# Side-chain replacements in an antibody Fv against a bacterial DUF4242 domain-containing protein

Target, the DUF4242 domain-containing protein: MPRYIVERDFPGKLHLPTNDEGDRLCRKIVNTNAEEGVTWVHSYVSLDRTRTFCVYDAPSPEAIREVGQRNQLPVGSITEVSVLDPYFYLGTGHAGVETAAHSRLRTPWLPFSYVLA

Starting Fv, with VH and VL each numbered sequentially: VH: DVQLQESGPSLVKPSQTLSLTCSVTGDSVSRFAWSWIRKFPGNRLEYMGYVSQIAGPYYNPSLKSRISITRDTSKNQYYLDLNSVTTEDTATYYCANLSLQYWGQGTLVTVSA VL: DIVLTQSPATLSVTPGNSVSLSCRASQSVDENLHWYQQKSHESPRLLIKYASTLESGIPSRFRGRGRGTRFRLSINSVETEDFGMYFCQQSKRWPWTFGGGTKLEIK

Co-folded model of the target and the binder:
């Protein structure tokens, strides 16, 4: 599934509280998104709350625009992206030497933890 | 099946406040964002602003704080107030949703003495 | 503000012929450009969203294209119900602005 960053401007400043009302609104947004195969991963909000950088998994930019229209959210730039995560690089050595550790660290469904006192 | 309908006076005197109501059926005013647009004589359109549930209202800077857009969820209505009008505010006023898919019929407001 | 310049101001056409309308932006709006039709005594109707996506219920004879600063609306085989005003509108930078319109009239 392709991943996108959607930029939005909110000159009047974003107000989306983490309470029951905000939960209800976000649930409506998520449900509408799902009808077009769009998954809201998370968003970054500028400190002055006038810009958002929303991360979506979606089949296309057109799907993102459609759910934006249905949710009545402005859609600015849409940029297709890929993830670069430090965990992709843990335990990766040159070929052959760290095969067992490499497999555990590179397994996407079983993150290897080194949490020790 | 979203429908919007403007209502309010068709004549307003200079220096007064122009006040219009948009009644919404088939959707909730509280959900997202609802806007006002006006069309001047001579076919010039202006996006006046919109009110949003998730952010403060967005007003066109050309209106210089004369504009206020508010909503009443219990009546499923939203409102335009435009203060200190002049004859240059004579226009057909439309209510619409943010993305301008659904428009009201429009209401002509004339500002004259 | 982003200024949208539409041309021509008036376009006369015989039904059955095809036409193309132009909208130019004073700076890039990427694909955030939309087209509306307004017939006499009616409210505007959204035709094309995001430069090239046809709004639901709009006949396929309407086609939009463009990106950045130059956009066109094409109407294949113009029908009598197509006469009226056509406006472009940008949603890239607030305040959102409209073009001055093109009048499509019968020749």
């Amino acid at each position: 599934m392709p991943r996108y960053i959607v930029e939005r401007d909110f000159p009047g400043k974003l107000h989306l509280p983490t309470n029951d009302e905000g939960d209800r609104l976000c649930r409506k947004i998520v449900n509408t998104n799902a009808e077009e195969g769009v998954t809201w991963v998370h968003s970054y909000v500028s400190l002055d709350r006038t810009r958002t950088f929303c991360v979506y998994d979606a089949p296309s930019p057109e799907a993102i625009r459609e759910v934006g229209q249905r949710n009545q959210l402005p859609v600015g730039s849409i940029t297709e992206v890929s993830v670069l995560d430090p965990y992709f690089y843990l335990g990766t050595g040159h070929a052959g030497v760290e095969t067992a550790a490499h497999s555990r660290l590179r397994t996407p469904w079983l993150p290897f933890s080194y949490v020790l006192a | 099946d979203v429908q919007l309908q403007e209502s309010g006076p068709s004549l307003v005197k200079p220096s007064q406040t122009l006040s219009l109501t948009c009644s919404v059926t088939g959707d909730s005013v509280s959900r997202f964002a609802w806007s006002w647009i006006r069309k001047f004589p001579g076919n010039r359109l202006e996006y006046m602003g919109y009110v949003s549930q998730i952010a403060g209202p967005y007003y066109n800077p050309s209106l210089k704080s004369r504009i206020s857009i508010t909503r009443d969820t219990s009546k499923n209505q939203y409102y335009l107030d435009l203060n200190s009008v002049t004859t240059e505010d004579t226009a057909t006023y439309y209510c619409a949703n943010l993305s301008l898919q659904y428009w009201g019929q429009g209401t002509l407001v004339t500002v004259s003495a | 503000d982003i200024v949208l310049t539409q041309s021509p101001a008036t376009l006369s056409v015989t039904p059955g012929n095809s036409v193309s309308l132009s909208c130019r932006a004073s700076q890039s709006v990427d694909e955030n450009l939309h087209w509306y039709q307004q017939k006499s005594h009616e409210s505007p109707r959204l035709l094309i969203k995001y430069a090239s996506t046809l709004e639901s219920g709009i006949p396929s004879r309407f086609r939009g294209r463009g990106r950045g600063t130059r956009f066109r609306l094409s109407i294949n085989s113009v029908e009598t119900e197509d006469f009226g005003m056509y406006f472009c509108q940008q949603s890239k930078r607030w305040p959102w602005t409209f073009g001055g319109g093109t009048k499509l009239e019968i020749k």

All structures and binding effects here were predicted by computer, and none was confirmed by experiment.

## Variant 1

VH Arg31→Ser / VL Asp30→Glu raised computed binding over the starting design. In CDR-H1, Arg31 had held its positive charge close to target Lys28, whereas serine rested against that lysine and hydrogen-bonded to target Arg24. In CDR-L1, the longer glutamate formed a hydrogen bond with target Ser77, which aspartate had only grazed. Less repulsion, better reach or both may explain the gain. This variant became the current lead.

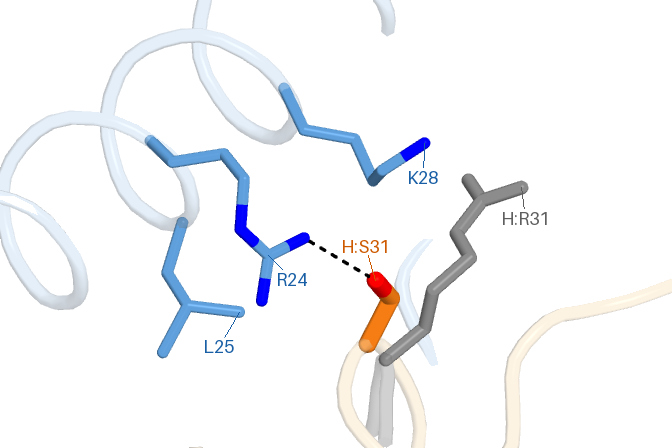
VH Arg31→Ser beside target Arg24, Leu25 and Lys28, with the old side chain gray, the new one orange and target residues blue. These views use one predicted model apiece and draw its polar contacts as dashes; the text goes by what most predictions agree on, which may be fewer bonds.

## Variant 2

With VH Phe32→Ser / Ile54→Pro, computed binding went down. Phe32 in CDR-H1 had lain against target Lys28, Asn71 and Gln72, but serine only brushed Gln72. In CDR-H2, proline kept the backbone hydrogen bond to target His15 and touched Leu14 and Leu25, yet lost isoleucine's contacts with Phe10, Leu16 and Leu73. Both replacements probably left nonpolar surface less well covered, and the current lead stayed.

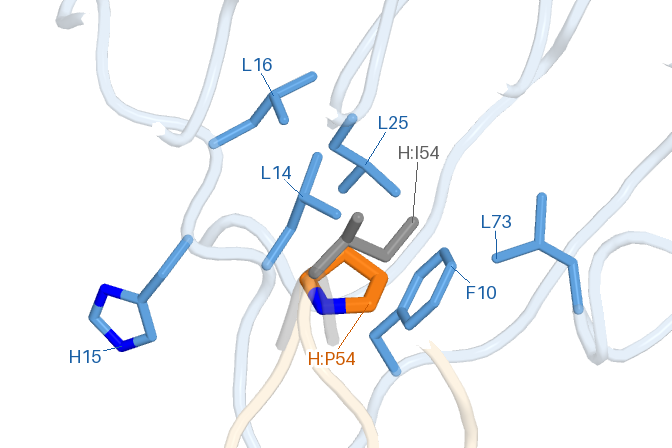
VH Ile54→Pro with target Phe10, Leu14, His15, Leu16, Leu25 and Leu73.

## Variant 3

Computed binding fell sharply for VH Ile54→Thr / Leu98→Ser. Threonine gained a hydrogen bond to the backbone of target Gln72 but gave up Phe10, Leu14 and Leu16. In CDR-H3, Leu98 had covered the target's Gln72–Pro74 loop segment, while serine made no lasting contact. New polar bonds apparently could not repay the lost hydrophobic burial.

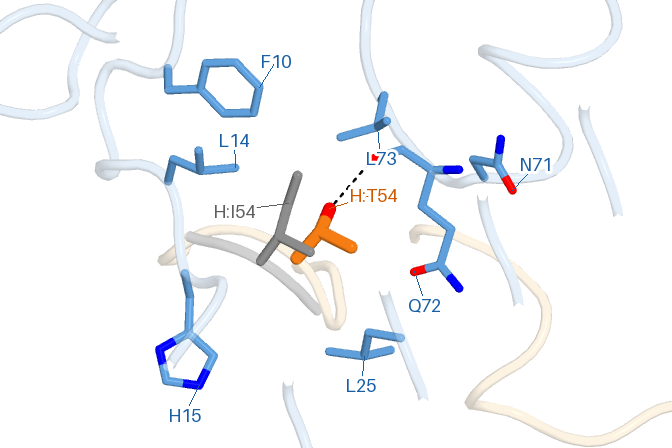
VH Ile54→Thr with target Phe10, Leu14, His15, Gln72 and Leu73.

## Variant 4

VH Ser31→Gly / Ala55→Gly lowered computed binding. Position 31 lost its hydrogen bond to target Arg24, and CDR-H2 position 55 lost its methyl contact with target Phe10. The backbone bonds from neighboring VH Gly56 to target Gly12 and Lys13 also disappeared, suggesting that an extra glycine may have loosened the loop.

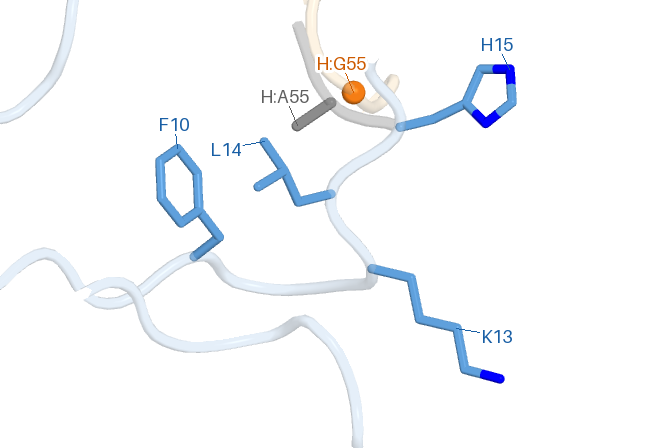
VH Ala55→Gly near target Phe10, Lys13, Leu14 and His15.

## Variant 5

For VH Gln53→Met / VL Glu30→Ser, computed binding dropped. Methionine in CDR-H2 touched target Pro17, Glu21 and Leu25 but could not reproduce glutamine's hydrogen bond to the Asn71 backbone. The short VL serine no longer reached target Ser77. Those polar links may have been worth more than the added packing.

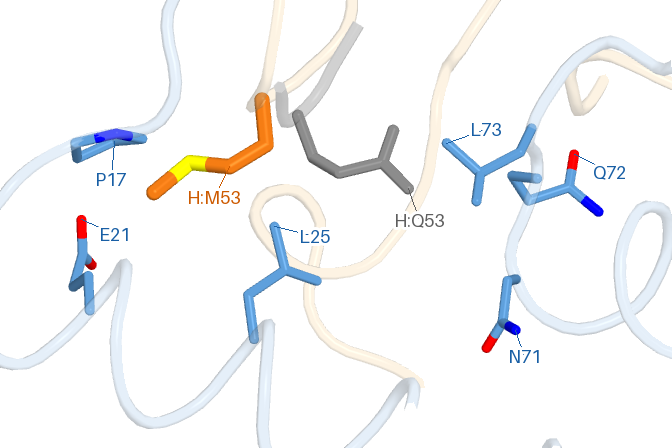
VH Gln53→Met among target Pro17, Glu21, Leu25 and Asn71.

## Variant 6

Computed binding went up with VH Leu98→Phe / VL Lys92→Leu. Phenylalanine kept leucine's backbone hydrogen bond to target Gln72 and lay along the same Gln72–Pro74 segment, perhaps covering it more fully. In CDR-L3, leucine traded lysine's hydrogen bond to target Ser77 for contact with Gly76.

Elsewhere, VH Phe32 reached target Ile29, VH Gln53 switched its hydrogen bond to target Glu21, and VH Ser31 lost its bond to target Arg24. Neither replacement could be credited alone. Both joined those of variant 1 in the current lead.

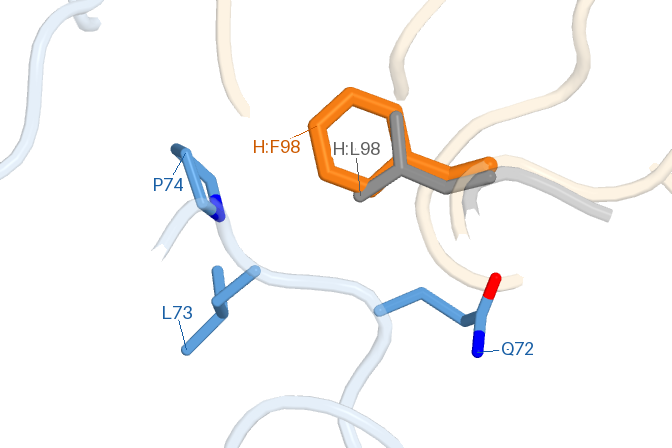
VH Leu98→Phe against target Gln72, Leu73 and Pro74.

## Variant 7

VH Tyr50→Arg / VL Glu30→Arg sent computed binding steeply down. At VH 50 in CDR-H2, both side chains merely skimmed target Phe10 and Pro11. VL Arg30 still touched target Ser77 but lacked glutamate's hydrogen bond. These modest contact changes did not explain so large a loss, though the added positive charge may have contributed.

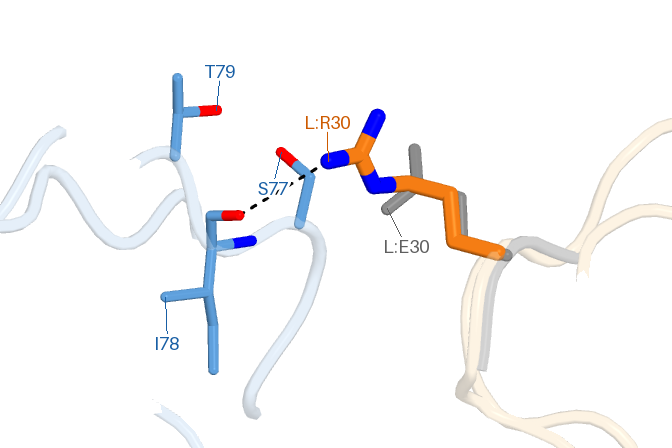
VL Glu30→Arg beside target Ser77, Ile78 and Thr79.

## Variant 8

A large fall in computed binding followed VL Glu31→Tyr / Asn32→Leu. In CDR-L1, tyrosine still leaned on target Arg65 but could not replace glutamate's salt bridge. Leucine, lacking an amide, lost asparagine's hydrogen bond to the backbone of target Val75. This patch seemed to need matched polar partners more than hydrophobic bulk.

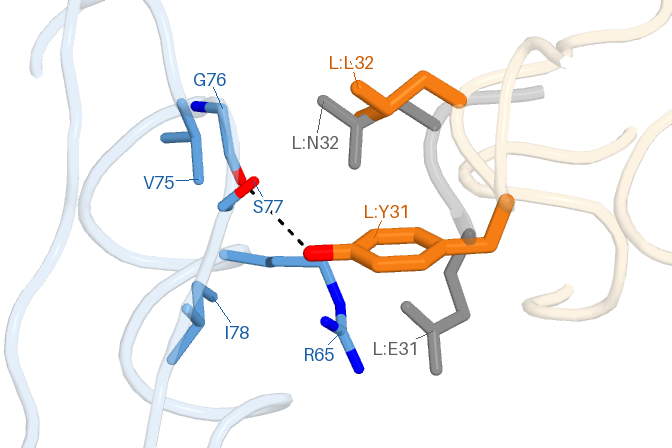
VL Glu31→Tyr / Asn32→Leu with target Arg65, Val75 and Gly76.

## Variant 9

VH Ser31→Trp / Gln101→Asn left computed binding about level. Tryptophan spread over target Arg24, Leu25 and Lys28, where serine now made only slight contact with Lys28. Asparagine in CDR-H3 settled against target Gln69, which glutamine had hardly met, and VH Ser99 and VL Glu55 gained hydrogen bonds to that residue. The extra contacts brought no clear benefit, so the current lead was retained.

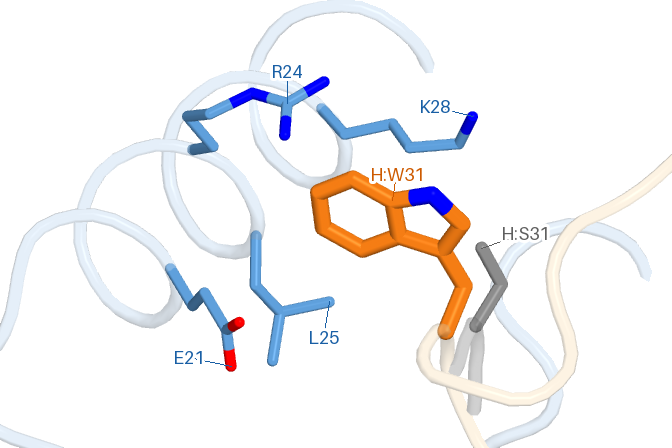
VH Ser31→Trp alongside target Glu21, Arg24, Leu25 and Lys28.

## Variant 10

Computed binding plunged with VH Phe98→Ile / VL Tyr50→Leu. Isoleucine lost the contact with target Leu73 and the backbone bond to Gln72, and neighboring VH Asn97 and Ser99 also lost hydrogen bonds to Gln72. Branching near the backbone may have unsettled CDR-H3. In CDR-L2, leucine still met target Arg65, but without an aromatic face to offer its positive charge.

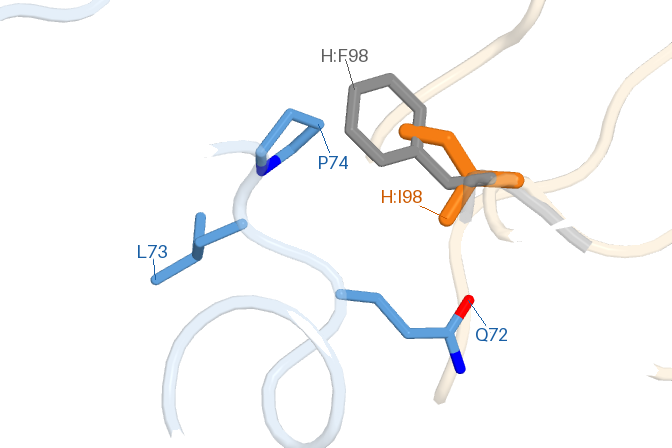
VH Phe98→Ile with target Gln72, Leu73 and Pro74.

## Variant 11

VH Asn97→Ser / Ser99→Gln brought computed binding down. Both original CDR-H3 residues had hydrogen-bonded to target Gln72. The shorter Ser97 scarcely reached it, and the longer Gln99 lay against target Gln69 instead. Although both positions stayed polar, side-chain length seemed to matter for holding Gln72.

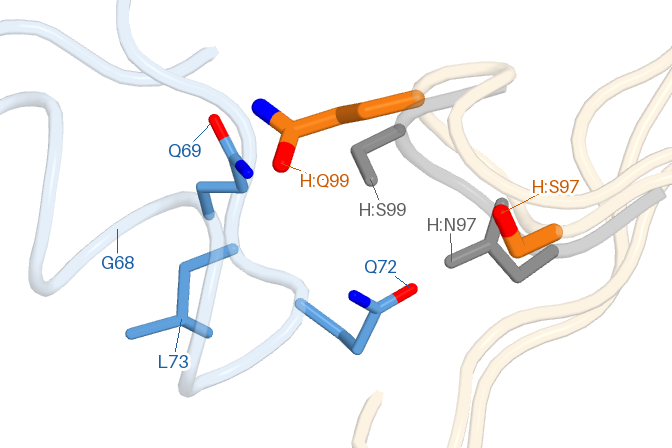
VH Asn97→Ser / Ser99→Gln near target Gln69 and Gln72.

## Variant 12

Computed binding declined for VH Phe98→Leu / VL Ser91→Asn. Leucine kept the same partners along target Gln72–Pro74, though VH Phe32 lost touch with target Ile29. In CDR-L3, asparagine remained as marginal to target Val75 as serine had been. The result agreed with variant 6 in suggesting a preference for phenylalanine, but a cost from Asn91 could not be excluded.

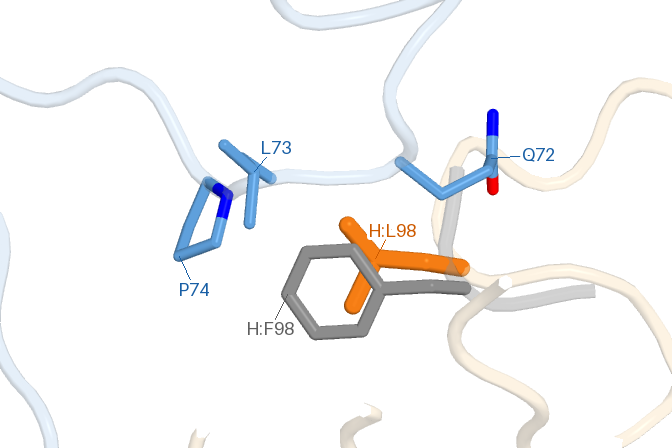
VH Phe98→Leu against target Gln72, Leu73 and Pro74.

## Variant 13

With VH Gly56→Glu / VL Tyr50→Glu, computed binding dropped heavily. The Fv shifted on the target, and VH Glu56 hydrogen-bonded to target His15 in place of glycine's backbone bonds to Gly12 and Lys13. A side chain may not fit that close backbone pairing. VL Glu50 touched target Arg65, as tyrosine had, but formed no salt bridge despite its opposite charge.

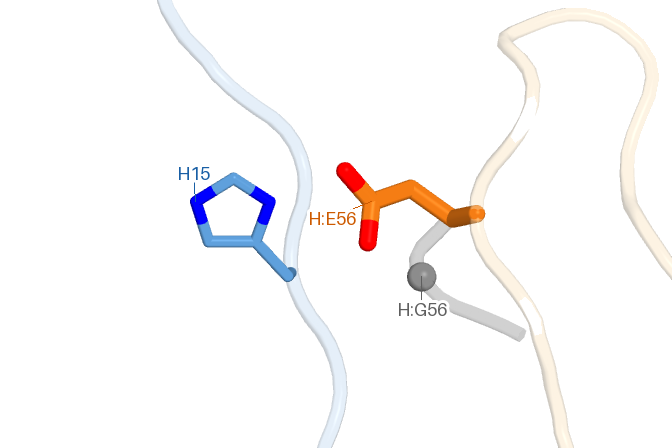
VH Gly56→Glu beside target His15, with the old binder superimposed on the new pose.

## Variant 14

VH Ala55→Ile / VL Tyr50→Arg drove computed binding far down. Isoleucine kept alanine's contact with target Phe10, while arginine put a like charge next to target Arg65, a probable source of repulsion. The pose moved, and VH Phe32 came away from target Ile29, Asn71 and Gln72. A new salt bridge between VL Arg93 and target Asp9 did not compensate.

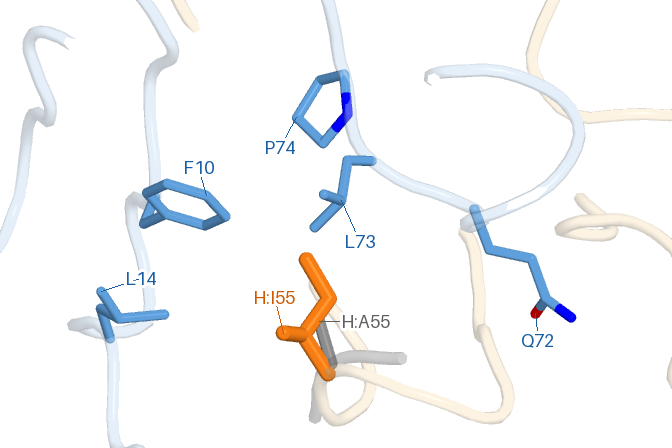
VH Ala55→Ile with target Phe10, Leu14, Leu73 and Pro74, the old binder overlaid on the new pose.

## Variant 15

The pair VH Ala55→Ile / Phe98→Leu reduced computed binding. Ile55 reached beyond target Phe10 to Leu14 and Pro74, but neighboring VH Ile54 lost its own hold on Phe10 and Leu14. Leu98 no longer touched target Leu73. The larger residue at 55 appeared to compete with its neighbor for the same surface.

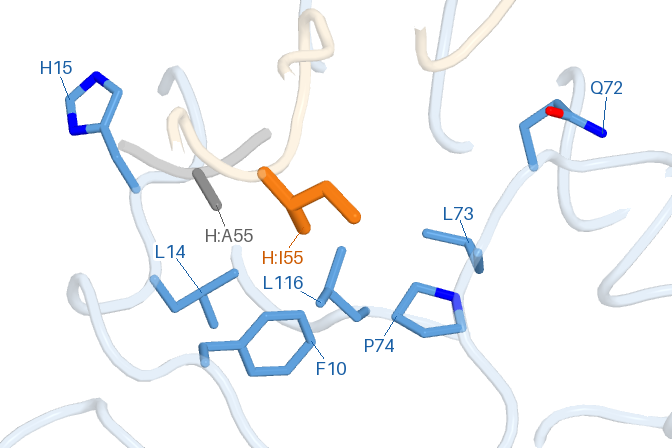
VH Ala55→Ile among target Phe10, Leu14, His15, Leu73 and Pro74.

## Variant 16

Computed binding went down markedly with VH Ala33→Tyr / Tyr58→Arg. In CDR-H1, tyrosine covered target Gln72–Pro74, which alanine had only just reached. In CDR-H2, arginine kept the contact with target Pro11 and added a salt bridge to Asp9. However, VH Ser99 lost its hydrogen bonds to target Gln72, and VH Gly56 its bond to target Lys13. The new ring may have crowded a segment already served by CDR-H3.

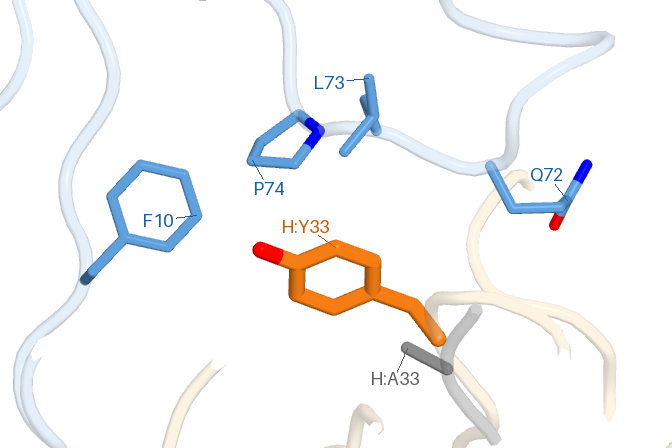
VH Ala33→Tyr with target Phe10, Gln72, Leu73 and Pro74.

## Variant 17

VH Ala55→Ile / Tyr58→Val took computed binding lower. Ile55 touched target Phe10, Gly12 and Pro74, and VH Ile54 again lost Phe10 and Leu14, reinforcing the suspicion of crowding. Valine preserved the contact with target Pro11, though with less surface to offer than a tyrosine ring.

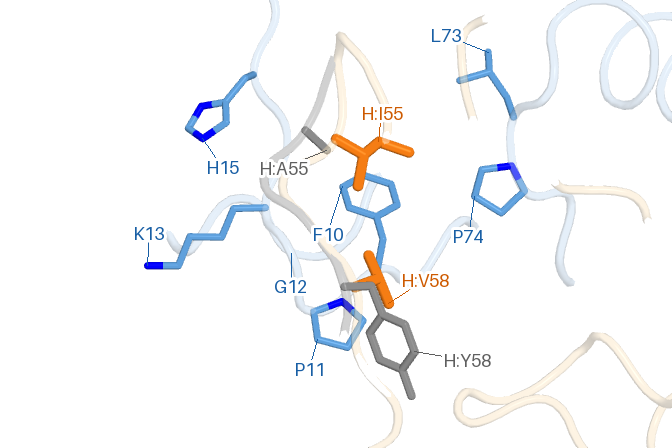
VH Ala55→Ile / Tyr58→Val near target Phe10, Pro11, Gly12 and Pro74.

## Variant 18

For VH Ala55→Asn / Phe98→Tyr, computed binding fell substantially. Asparagine placed a polar group against target Phe10, and VH Ile54 lost its contact there. Tyr98 still covered target Gln72–Pro74 and bonded to the Leu73 backbone, but the hydrogen bonds from VH 97 and 98 to Gln72 vanished. Added polarity may have suited neither site, and the current lead stood.

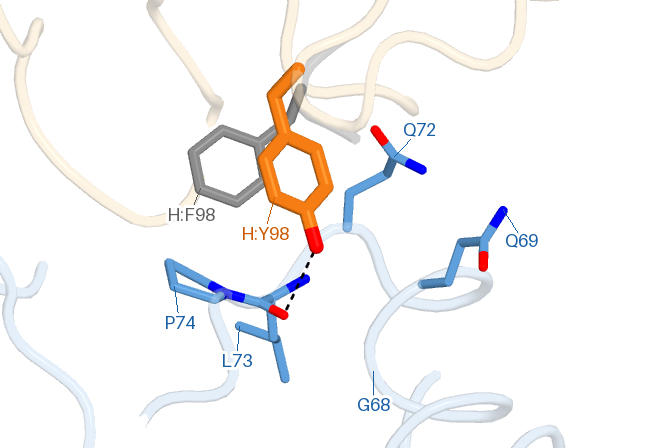
VH Phe98→Tyr with target Gln69, Gln72, Leu73 and Pro74.

## The final design

Variant 6 was the best overall, carrying VH Arg31→Ser / Leu98→Phe and VL Asp30→Glu / Lys92→Leu. Its computed binding was far above that of the start, and its interface was predicted with confidence.

Final sequences: VH: DVQLQESGPSLVKPSQTLSLTCSVTGDSVSSFAWSWIRKFPGNRLEYMGYVSQIAGPYYNPSLKSRISITRDTSKNQYYLDLNSVTTEDTATYYCANFSLQYWGQGTLVTVSA VL: DIVLTQSPATLSVTPGNSVSLSCRASQSVEENLHWYQQKSHESPRLLIKYASTLESGIPSRFRGRGRGTRFRLSINSVETEDFGMYFCQQSLRWPWTFGGGTKLEIK

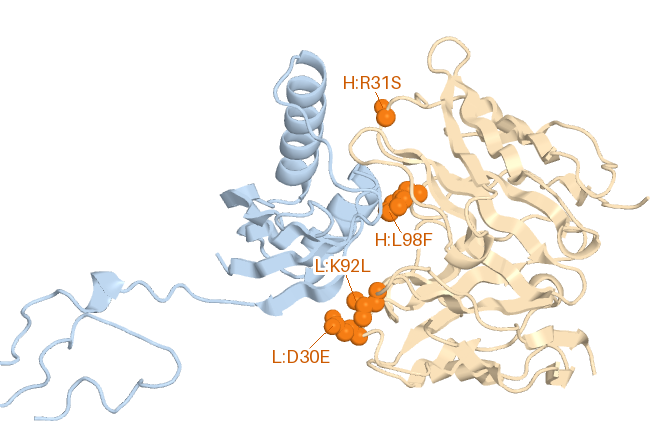
The whole final complex, with the target pale blue, the binder pale orange and side chains that differ from the start as orange spheres.

## What the predictions favored for this target

Because replacements came in pairs, preferences at single positions remained inferences. On the target's loops, the predictions favored close hydrophobic fit: VH Phe98 over Gln72–Pro74, and VH Ile54 against Phe10, Leu14, Leu16 and Leu73. Small VH Ala55 and Gly56 accompanied backbone pairing with target Gly12 and Lys13. Aromatic VH Phe32 covered target Lys28, Ile29, Asn71 and Gln72, while VH Tyr58 and VL Trp94 met target Pro11.

Around that core, they favored polar side chains of the right length: VH Asn97 and Ser99 for target Gln72, VH Gln53 for target Glu21, VL Glu30 for target Ser77, and VL Asn32 for the target Val75 backbone. Target Arg65 was best served by acidic VL Glu31 together with aromatic VL Tyr50. VL Lys49, never varied, paired with target Glu66 and Gln69, and nonpolar VL Leu92 rested on target Gly76.

The predictions argued against positive charge near target Lys28 or Arg65, added bulk at VH 33, 55 or 56, polar replacements at VH 54 or 98, and removal of the ring at VL 50. Above all, they disfavored new contacts gained at the expense of those already holding target Phe10 and Gln72.